# Designing a minibinder for ribonuclease P protein component 4

The target was ribonuclease P protein component 4 from the TACK group.

Target sequence: MKGKSEIRDLARQRIRWLFKLAYDETRKGNYGRARRYAELIIRVAEKGKIRVPRSIKRSICKNCRVILIPGLTARVRIRSEGSKGSHVIVTCTLCGWMKRYYIKAGIYEKKGEGVNKGSKA

Starting binder: SEEEKEKFIKRMEKNLKRGQELMKIAETNPEARKLRDELMYLYMPLIWVMVEDDEDDDDEDDGYLSDEEIEELENLYNKKYKKIDKFIPKNQ

Here is the predicted structure of the unmutated complex.
Amino acid sequence: MKGKSEIRDLARQRIRWLFKLAYDETRKGNYGRARRYAELIIRVAEKGKIRVPRSIKRSICKNCRVILIPGLTARVRIRSEGSKGSHVIVTCTLCGWMKRYYIKAGIYEKKGEGVNKGSKA
Amino acid sequence: SEEEKEKFIKRMEKNLKRGQELMKIAETNPEARKLRDELMYLYMPLIWVMVEDDEDDDDEDDGYLSDEEIEELENLYNKKYKKIDKFIPKNQ
């Protein structure tokens, strides 16, 4: 019989594959099919006794289960805050669901260099 | 420091604004549309690793993307992001 580590690895692989399918269907406008794939992601994680990966979980609208694609099905805005930290506001354009996230402390020193190098010249 | 934070936020805002401009061009330009799709696919996981959420603690890193995979995505994103200049000249 396969070990628990192998079962979890298979579940993670299946979730990545399902997310790619859900993403592609959302990009094409096939929201019903995309939602079915997103629901399958949740079930595969439950069966495999793993959490849905954070980046995938956050990409699924909590209200309508479509994939949140910036500029297509999601609006992403950044608001600067003084000492409290900056917020990223994600809005689902299909159903109006909205959530605020804040930028992690320390990210400006390392991850900012990797993600945005436009001013480094 | 506060200066580094402000510079990082402004770069993120600039990148998002340039992405919105690319979205408009992508409506009628297949090459811009392909670049948009590639950038958005790479950018989504990078956004999520940079932010946190107070309401749900299961959004901590659970091993989906290793540090090495994140660095590879960042490098690939930055290489493809430069291609935006082909459609939208970079501001001075």
């Amino acid at each position: 019989m396969k070990g628990k580590s192998e079962i979890r690895d298979l579940a993670r692989q299946r979730i990545r594959w399902l997310f790619k399918l859900a993403y592609d269907e959302t990009r094409k406008g096939n929201y019903g099919r995309a939602r079915r794939y997103a629901e399958l992601i949740i079930r595969v994680a439950e069966k495999g006794k793993i959490r849905v990966p954070r980046s995938i979980k956050r990409s699924i609208c909590k209200n309508c289960r479509v994939i949140l694609i910036p500029g297509l099905t999601a609006r992403v805005r950044i608001r600067s805050e003084g000492s409290k930290g900056s917020h990223v506001i994600v809005t689902c354009t299909l159903c109006g669901w909205m959530k605020r996230y804040y930028i992690k402390a320390g990210i400006y020193e390392k991850k900012g260099e990797g993600v945005n190098k436009g001013s480094k010249a | 420091s506060e200066e580094e934070k402000e510079k990082f936020i402004k770069r993120m805002e600039k990148n998002l604004k340039r992405g919105q401009e690319l979205m408009k061009i992508a409506e009628t330009n297949p090459e811009a549309r392909k670049l948009r799709d590639e950038l958005m696919y790479l950018y989504m996981p990078l956004i999520w690793v940079m932010v946190e959420d107070d309401e749900d603690d299961d959004d901590e890193d659970d091993g989906y993307l290793s540090d090495e995979e994140i660095e590879e995505l960042e490098n690939l994103y930055n290489k493809k992001y430069k291609k935006i200049d082909k459609f939208i000249p970079k501001n001075q």

All structures and binding changes described here were predicted by computation, not observed in experiments.

## The target's strands and the binder's acidic loop

In round 1, Val51Trp, Asn78Gln and Lys90Ser together appeared detrimental to predicted binding, and the starting design remained the current lead. Val51, in the binder's loop, had nestled against target Val88, Tyr101 and Tyr102, while the other two positions made little contact. Tryptophan may have been too bulky there, but the variant could not be placed reliably.

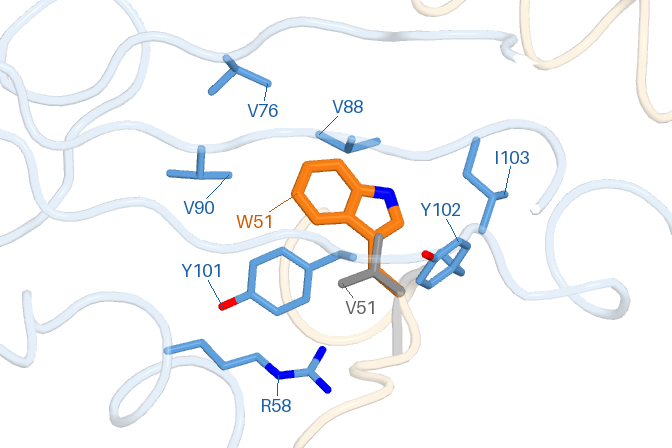
Val51Trp near target Val88, Tyr101 and Tyr102, with the old side chain gray, the new one orange and target residues blue. Here and below, any dashes link polar atoms that lie close in one sampled model; only those that persist from model to model count as bonds in the text.

With Asp58Glu in round 2, binding was expected to persist unchanged, and the substitution was not kept. This loop position lost its salt bridge to target Lys57, while binder Asp57 gained one to target Arg58. The loop's many acids could plausibly stand in for one another.

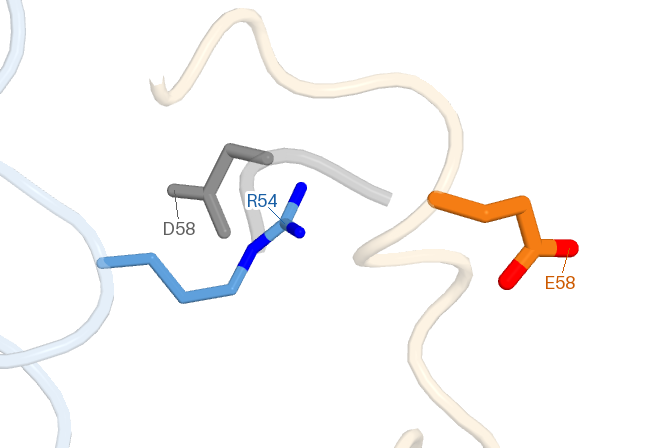
Asp58Glu near target Arg54, with the old binder overlaid on the new pose.

Modeling of round 3 suggested that, upon Trp48Glu, Asp54Trp and Tyr64Trp, the binder lost much affinity, so the current lead stood. Trp48, in helix 2, had lain against target Ser55, Arg58, Val90 and Tyr101 and hydrogen-bonded to Ser59. In the loop, Asp54 had bonded to target Tyr102, and Tyr64 had covered target Arg16, Pro53, Ser55 and Ile56. No dependable pose emerged, but replacing a large ring with a charge on a partly nonpolar surface was a likely cost.

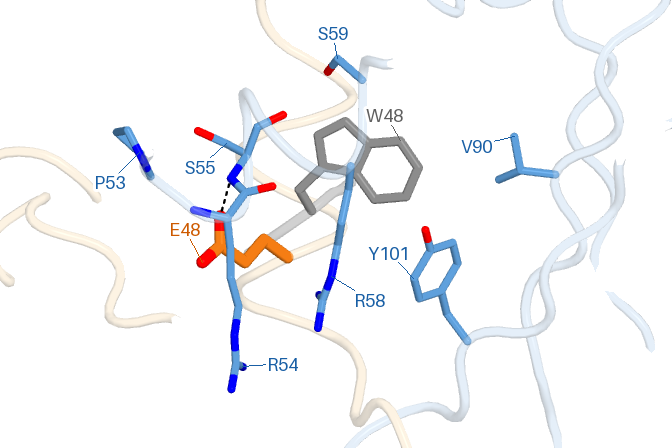
Trp48Glu among target Ser55, Arg58, Ser59, Val90 and Tyr101.

Round 4's Ile9Tyr, Glu74Leu and Asn75Gln appeared to harm predicted binding and were dropped. Ile9, in helix 1, had touched target Ser86. In helix 3, Glu74 had met target Gly114 and Val115, while Asn75 had no lasting partner. The new pose was too uncertain to explain the loss.

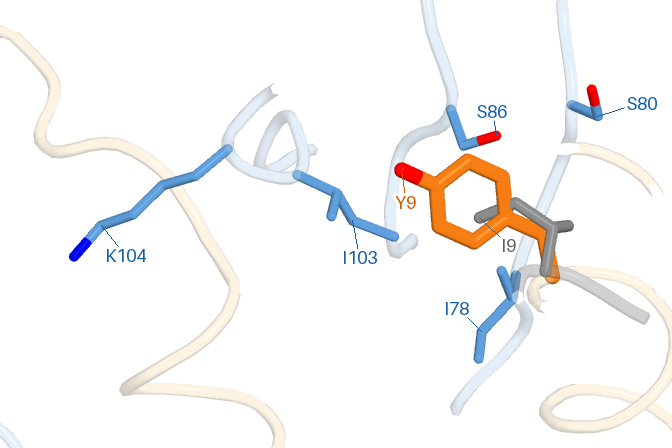
Ile9Tyr near target Ile78, Ser86 and Ile103.

When Leu16Lys, Met40Tyr and Trp48Asp were applied in round 5, binding was expected to weaken sharply, and none was retained. Leu16, in helix 1, had rested on target Val76 and Ile78, and Met40, in helix 2, on target Ile69. Charges at binder positions 16 and 48 probably suited their nonpolar surroundings poorly, though no trustworthy pose confirmed this.

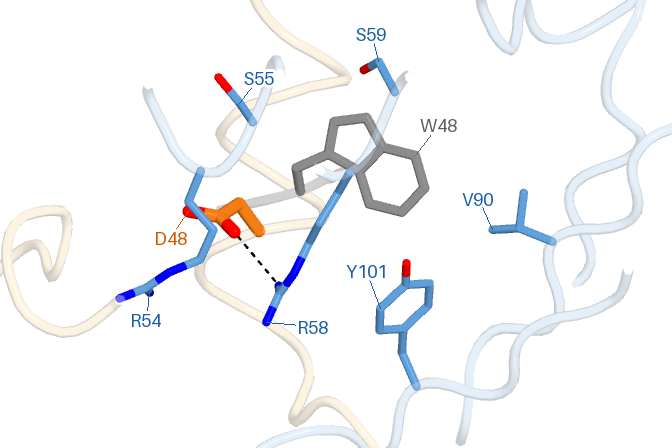
Trp48Asp beside target Arg58, Ser59, Val90 and Tyr101.

In round 6, modeling suggested that the binder retained its affinity upon Glu52Asp, Asp56Pro and Asp59Arg, which were not adopted. Asp52 preserved the backbone pairing with target Tyr102 and added salt bridges to target Arg54 and Arg58. Arg59 lost a backbone hydrogen bond to that same Arg54, and position 56 stayed unengaged. Gains and losses in the loop may have canceled.

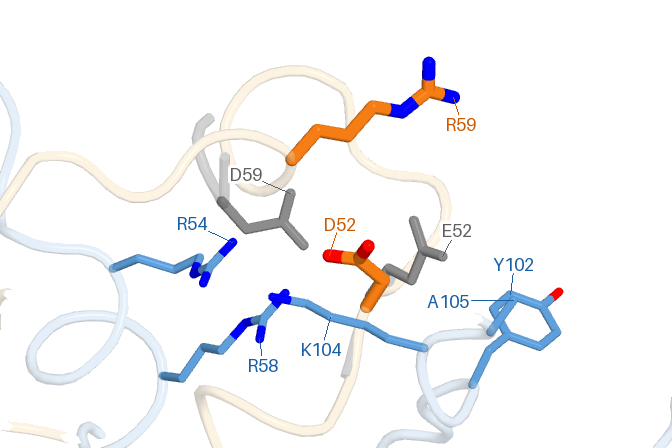
Glu52Asp and Asp59Arg near target Arg54, Arg58, Tyr102 and Lys104.

## The surface around target Tyr23 and Ile69

Asp37Phe, in round 7, appeared strongly beneficial to predicted binding and became the current lead. The aspartate, in helix 2, had formed a salt bridge with target Arg27. Phenylalanine instead lay against target Tyr23, Arg27, Ile69 and Leu72, with a backbone hydrogen bond to Tyr23. Nearby, binder Tyr41 gained contact with target Phe19. Covering this largely hydrophobic patch was apparently worth much more than the ion pair.

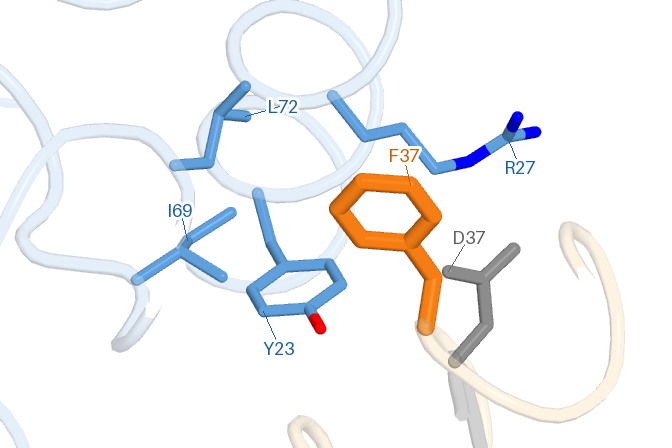
Asp37Phe among target Tyr23, Arg27, Ile69 and Leu72.

When Glu13Arg, Gln20Tyr and Arg36Phe were added in round 8, binding was expected to strengthen, and all three entered the current lead. In helix 1, Arg13 kept contact with target Ile78 and added a hydrogen bond to its backbone. Tyr20 reached target Pro70, Gly71 and the backbone of Val76, where glutamine had found no stable partner. In helix 2, Phe36 traded a bond to the target's Pro70 backbone for contact with Ile69 and Gly71. Broader coverage of this target loop may have helped, but no single substitution could be credited.

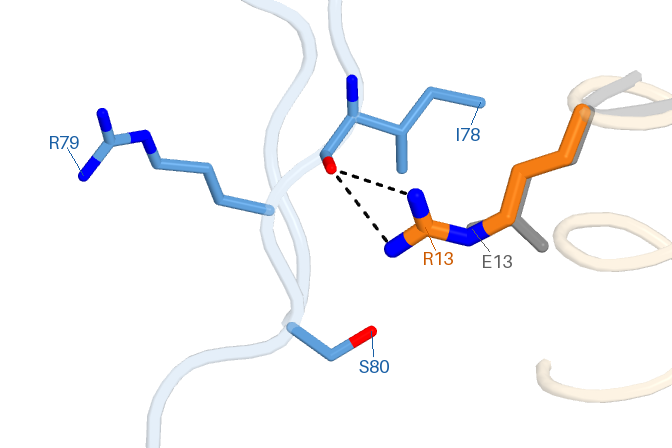
Glu13Arg beside target Ile78, Arg79 and Ser80.

Modeling of round 9 suggested a large loss of affinity upon Phe37Glu, Glu52Pro and Asp53Glu, which were discarded. Glu37 restored the salt bridge to target Arg27 but gave up Ile69 and Leu72. Pro52, lacking an amide hydrogen, lost the backbone pairing with target Tyr102, and Glu53 lost the salt bridge to target Lys99. The pose also shifted. Uncovering the hydrophobic patch probably contributed, consistent with round 7.

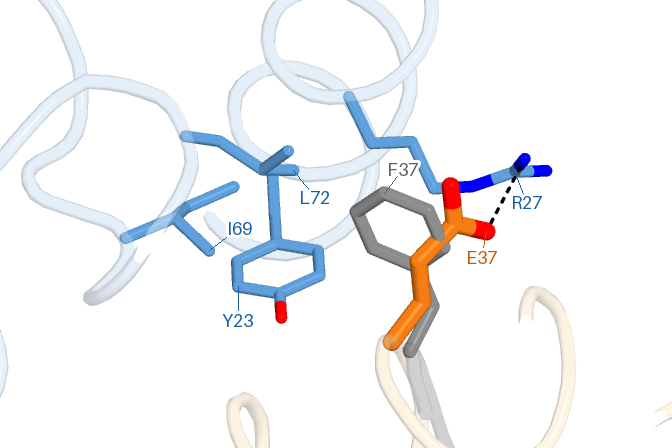
Phe37Glu against target Tyr23, Arg27, Ile69 and Leu72.

In round 10, Glu4Gln, Met40Thr and Glu69Trp appeared highly detrimental to predicted binding, leaving the current lead in place. Met40 had covered target Ile69 and Pro70, which the shorter threonine only grazed. Gln4, in helix 1, lost target Tyr108, and Trp69, in helix 3, found no partner. Thinner packing at position 40 was a plausible cause, though not an isolated one.

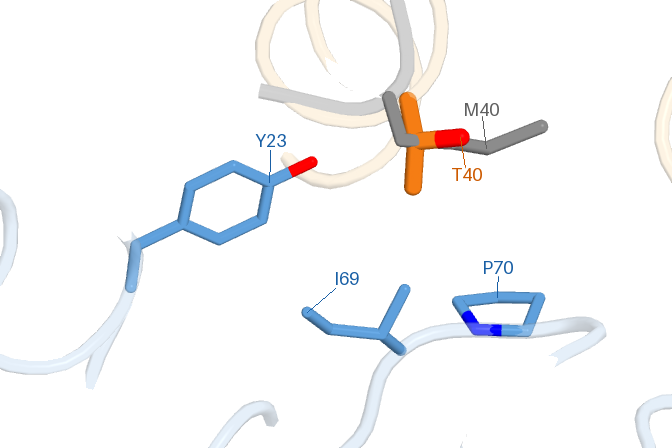
Met40Thr near target Tyr23, Ile69 and Pro70.

With Tyr20Phe in round 11, binding was expected to stay about the same, and tyrosine was kept. Removing the hydroxyl cost the bond to the target's Val76 backbone, and the ring no longer settled on Pro70 and Gly71. These contacts therefore seemed dispensable, a caution against crediting Tyr20 for round 8.

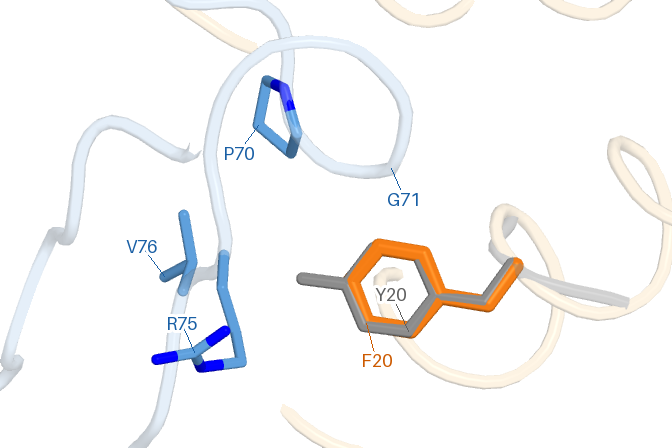
Tyr20Phe near target Pro70, Gly71 and Val76.

## The target's C-terminal segment

Modeling of round 12 suggested that affinity was retained upon Lys5Trp, which was not carried forward. Like lysine, this helix 1 tryptophan touched target Tyr108, and it also hydrogen-bonded to the backbone of target Lys104. However, the pose shifted and binder Phe8 lost target Ile103, so contacts seemed to be exchanged with no net gain.

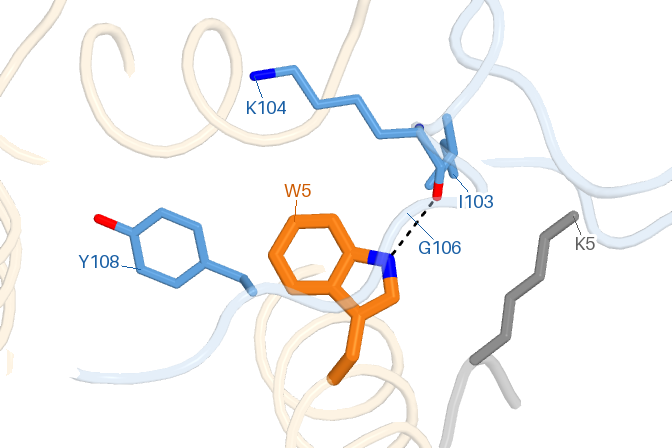
Lys5Trp near target Lys104 and Tyr108, with the old binder overlaid on the new pose.

Glu74Asp, in round 13, appeared inconsequential for predicted binding and was set aside. The shorter acid left target Gly114 and only brushed Tyr108, suggesting that this helix 3 contact contributed little.

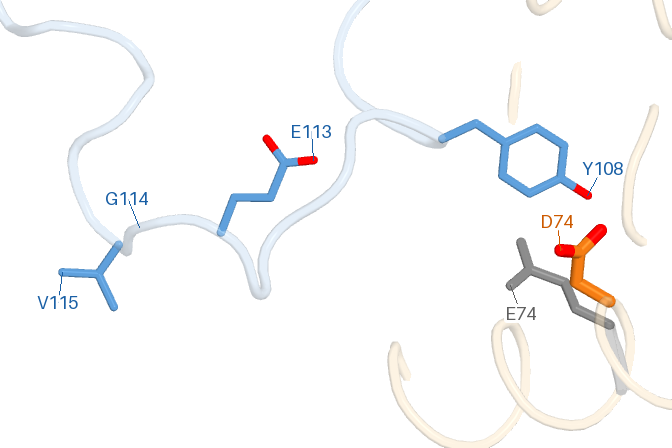
Glu74Asp near target Tyr108, Gly114 and Val115.

## Around target Arg58 and the neighboring strands

When Tyr41Ile, Trp48Gln and Tyr64Met were applied in round 14, binding was expected to weaken greatly, and the current lead stood. Ile41 kept target Tyr23 but lost Phe19 and Lys20. Gln48 kept target Ser55 and Arg58 but lost Ser59, Val90 and Tyr101. Met64 held only target Pro53. Each smaller side chain covered less than the ring it replaced, so the cost may have been shared.

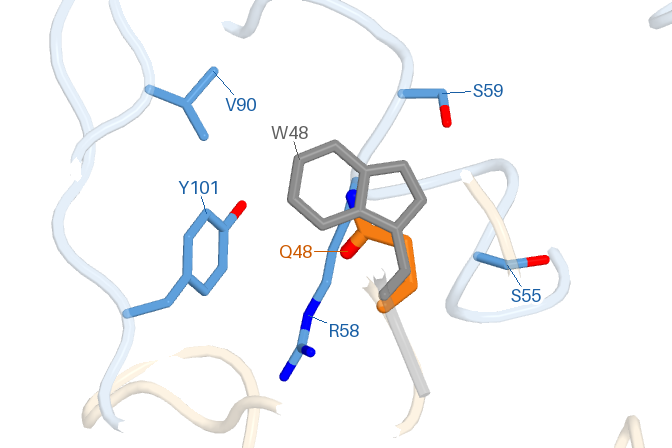
Trp48Gln among target Ser55, Arg58, Ser59, Val90 and Tyr101.

In round 15, modeling suggested unchanged affinity upon Arg13Lys, Asn15Gln and Glu52Asp, and none was adopted. Lys13 still touched target Ile78, without the hydrogen bond, and position 15 in helix 1 remained unengaged. Asp52 again preserved the pairing with target Tyr102, implying that the backbone mattered more here than the acid's length.

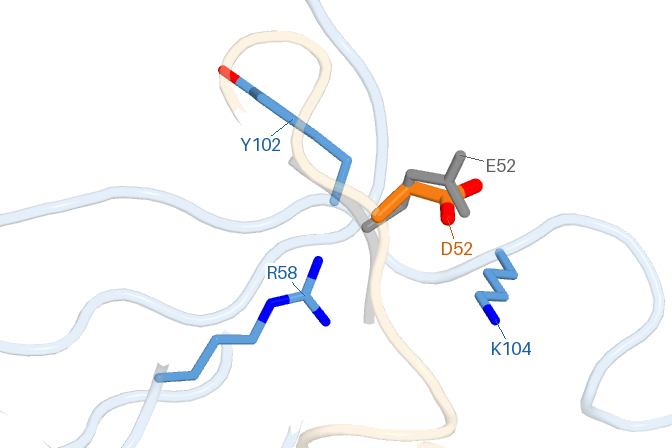
Glu52Asp near target Arg58, Tyr102 and Lys104.

Round 16's Trp48Tyr appeared neutral for predicted binding, and tryptophan stayed. Tyrosine gave up target Val90 and the hydrogen bond to Ser59 but still lay against Ser55, Arg58, Ser59 and Tyr101. An aromatic ring thus seemed sufficient. Glutamate, aspartate and glutamine here had all accompanied large predicted losses, though always alongside other substitutions.

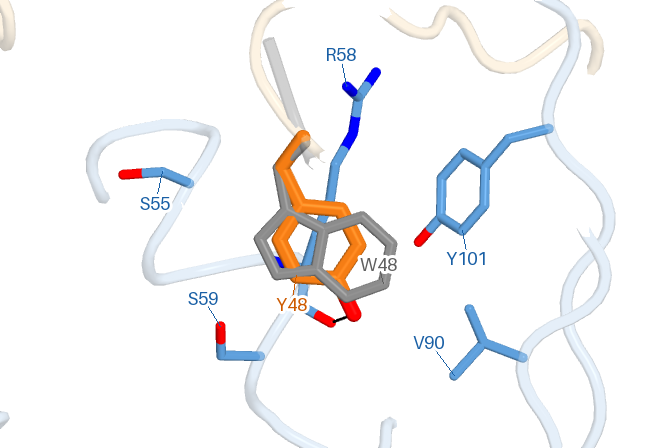
Trp48Tyr among target Ser55, Arg58, Ser59, Val90 and Tyr101.

## The whole interface

The best design was the lead from round 8, carrying Glu13Arg, Gln20Tyr, Arg36Phe and Asp37Phe. It was predicted to bind far better than the start, with a confidently modeled interface.

Final binder: SEEEKEKFIKRMRKNLKRGYELMKIAETNPEARKLFFELMYLYMPLIWVMVEDDEDDDDEDDGYLSDEEIEELENLYNKKYKKIDKFIPKNQ

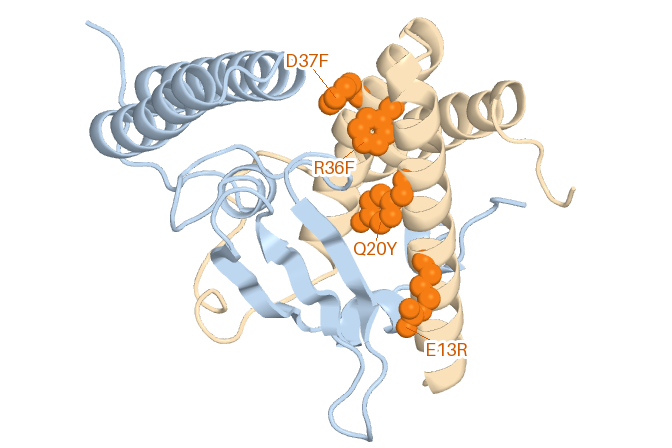
The final complex, with the target pale blue, the binder pale orange and side chains that differ from the start as orange spheres.

The predictions most clearly favored a large hydrophobic ring at binder position 37, covering target Tyr23, Ile69 and Leu72, over an acid paired with target Arg27. They also favored tryptophan or tyrosine at position 48, against target Arg58 and Tyr101. Evidence from combined substitutions supported keeping the binder's Leu16, Met40, Tyr41, Val51 and Tyr64 for packing, and a backbone at position 52 able to pair with target Tyr102. Arg13, Tyr20 and Phe36 were favored only as a group, while the changes tried alone at binder positions 5, 58 and 74 made little difference.

The predictions argued against charged or small polar residues at the binder's hydrophobic contacts and, more tentatively, against proline at position 52 or extra bulk at position 51.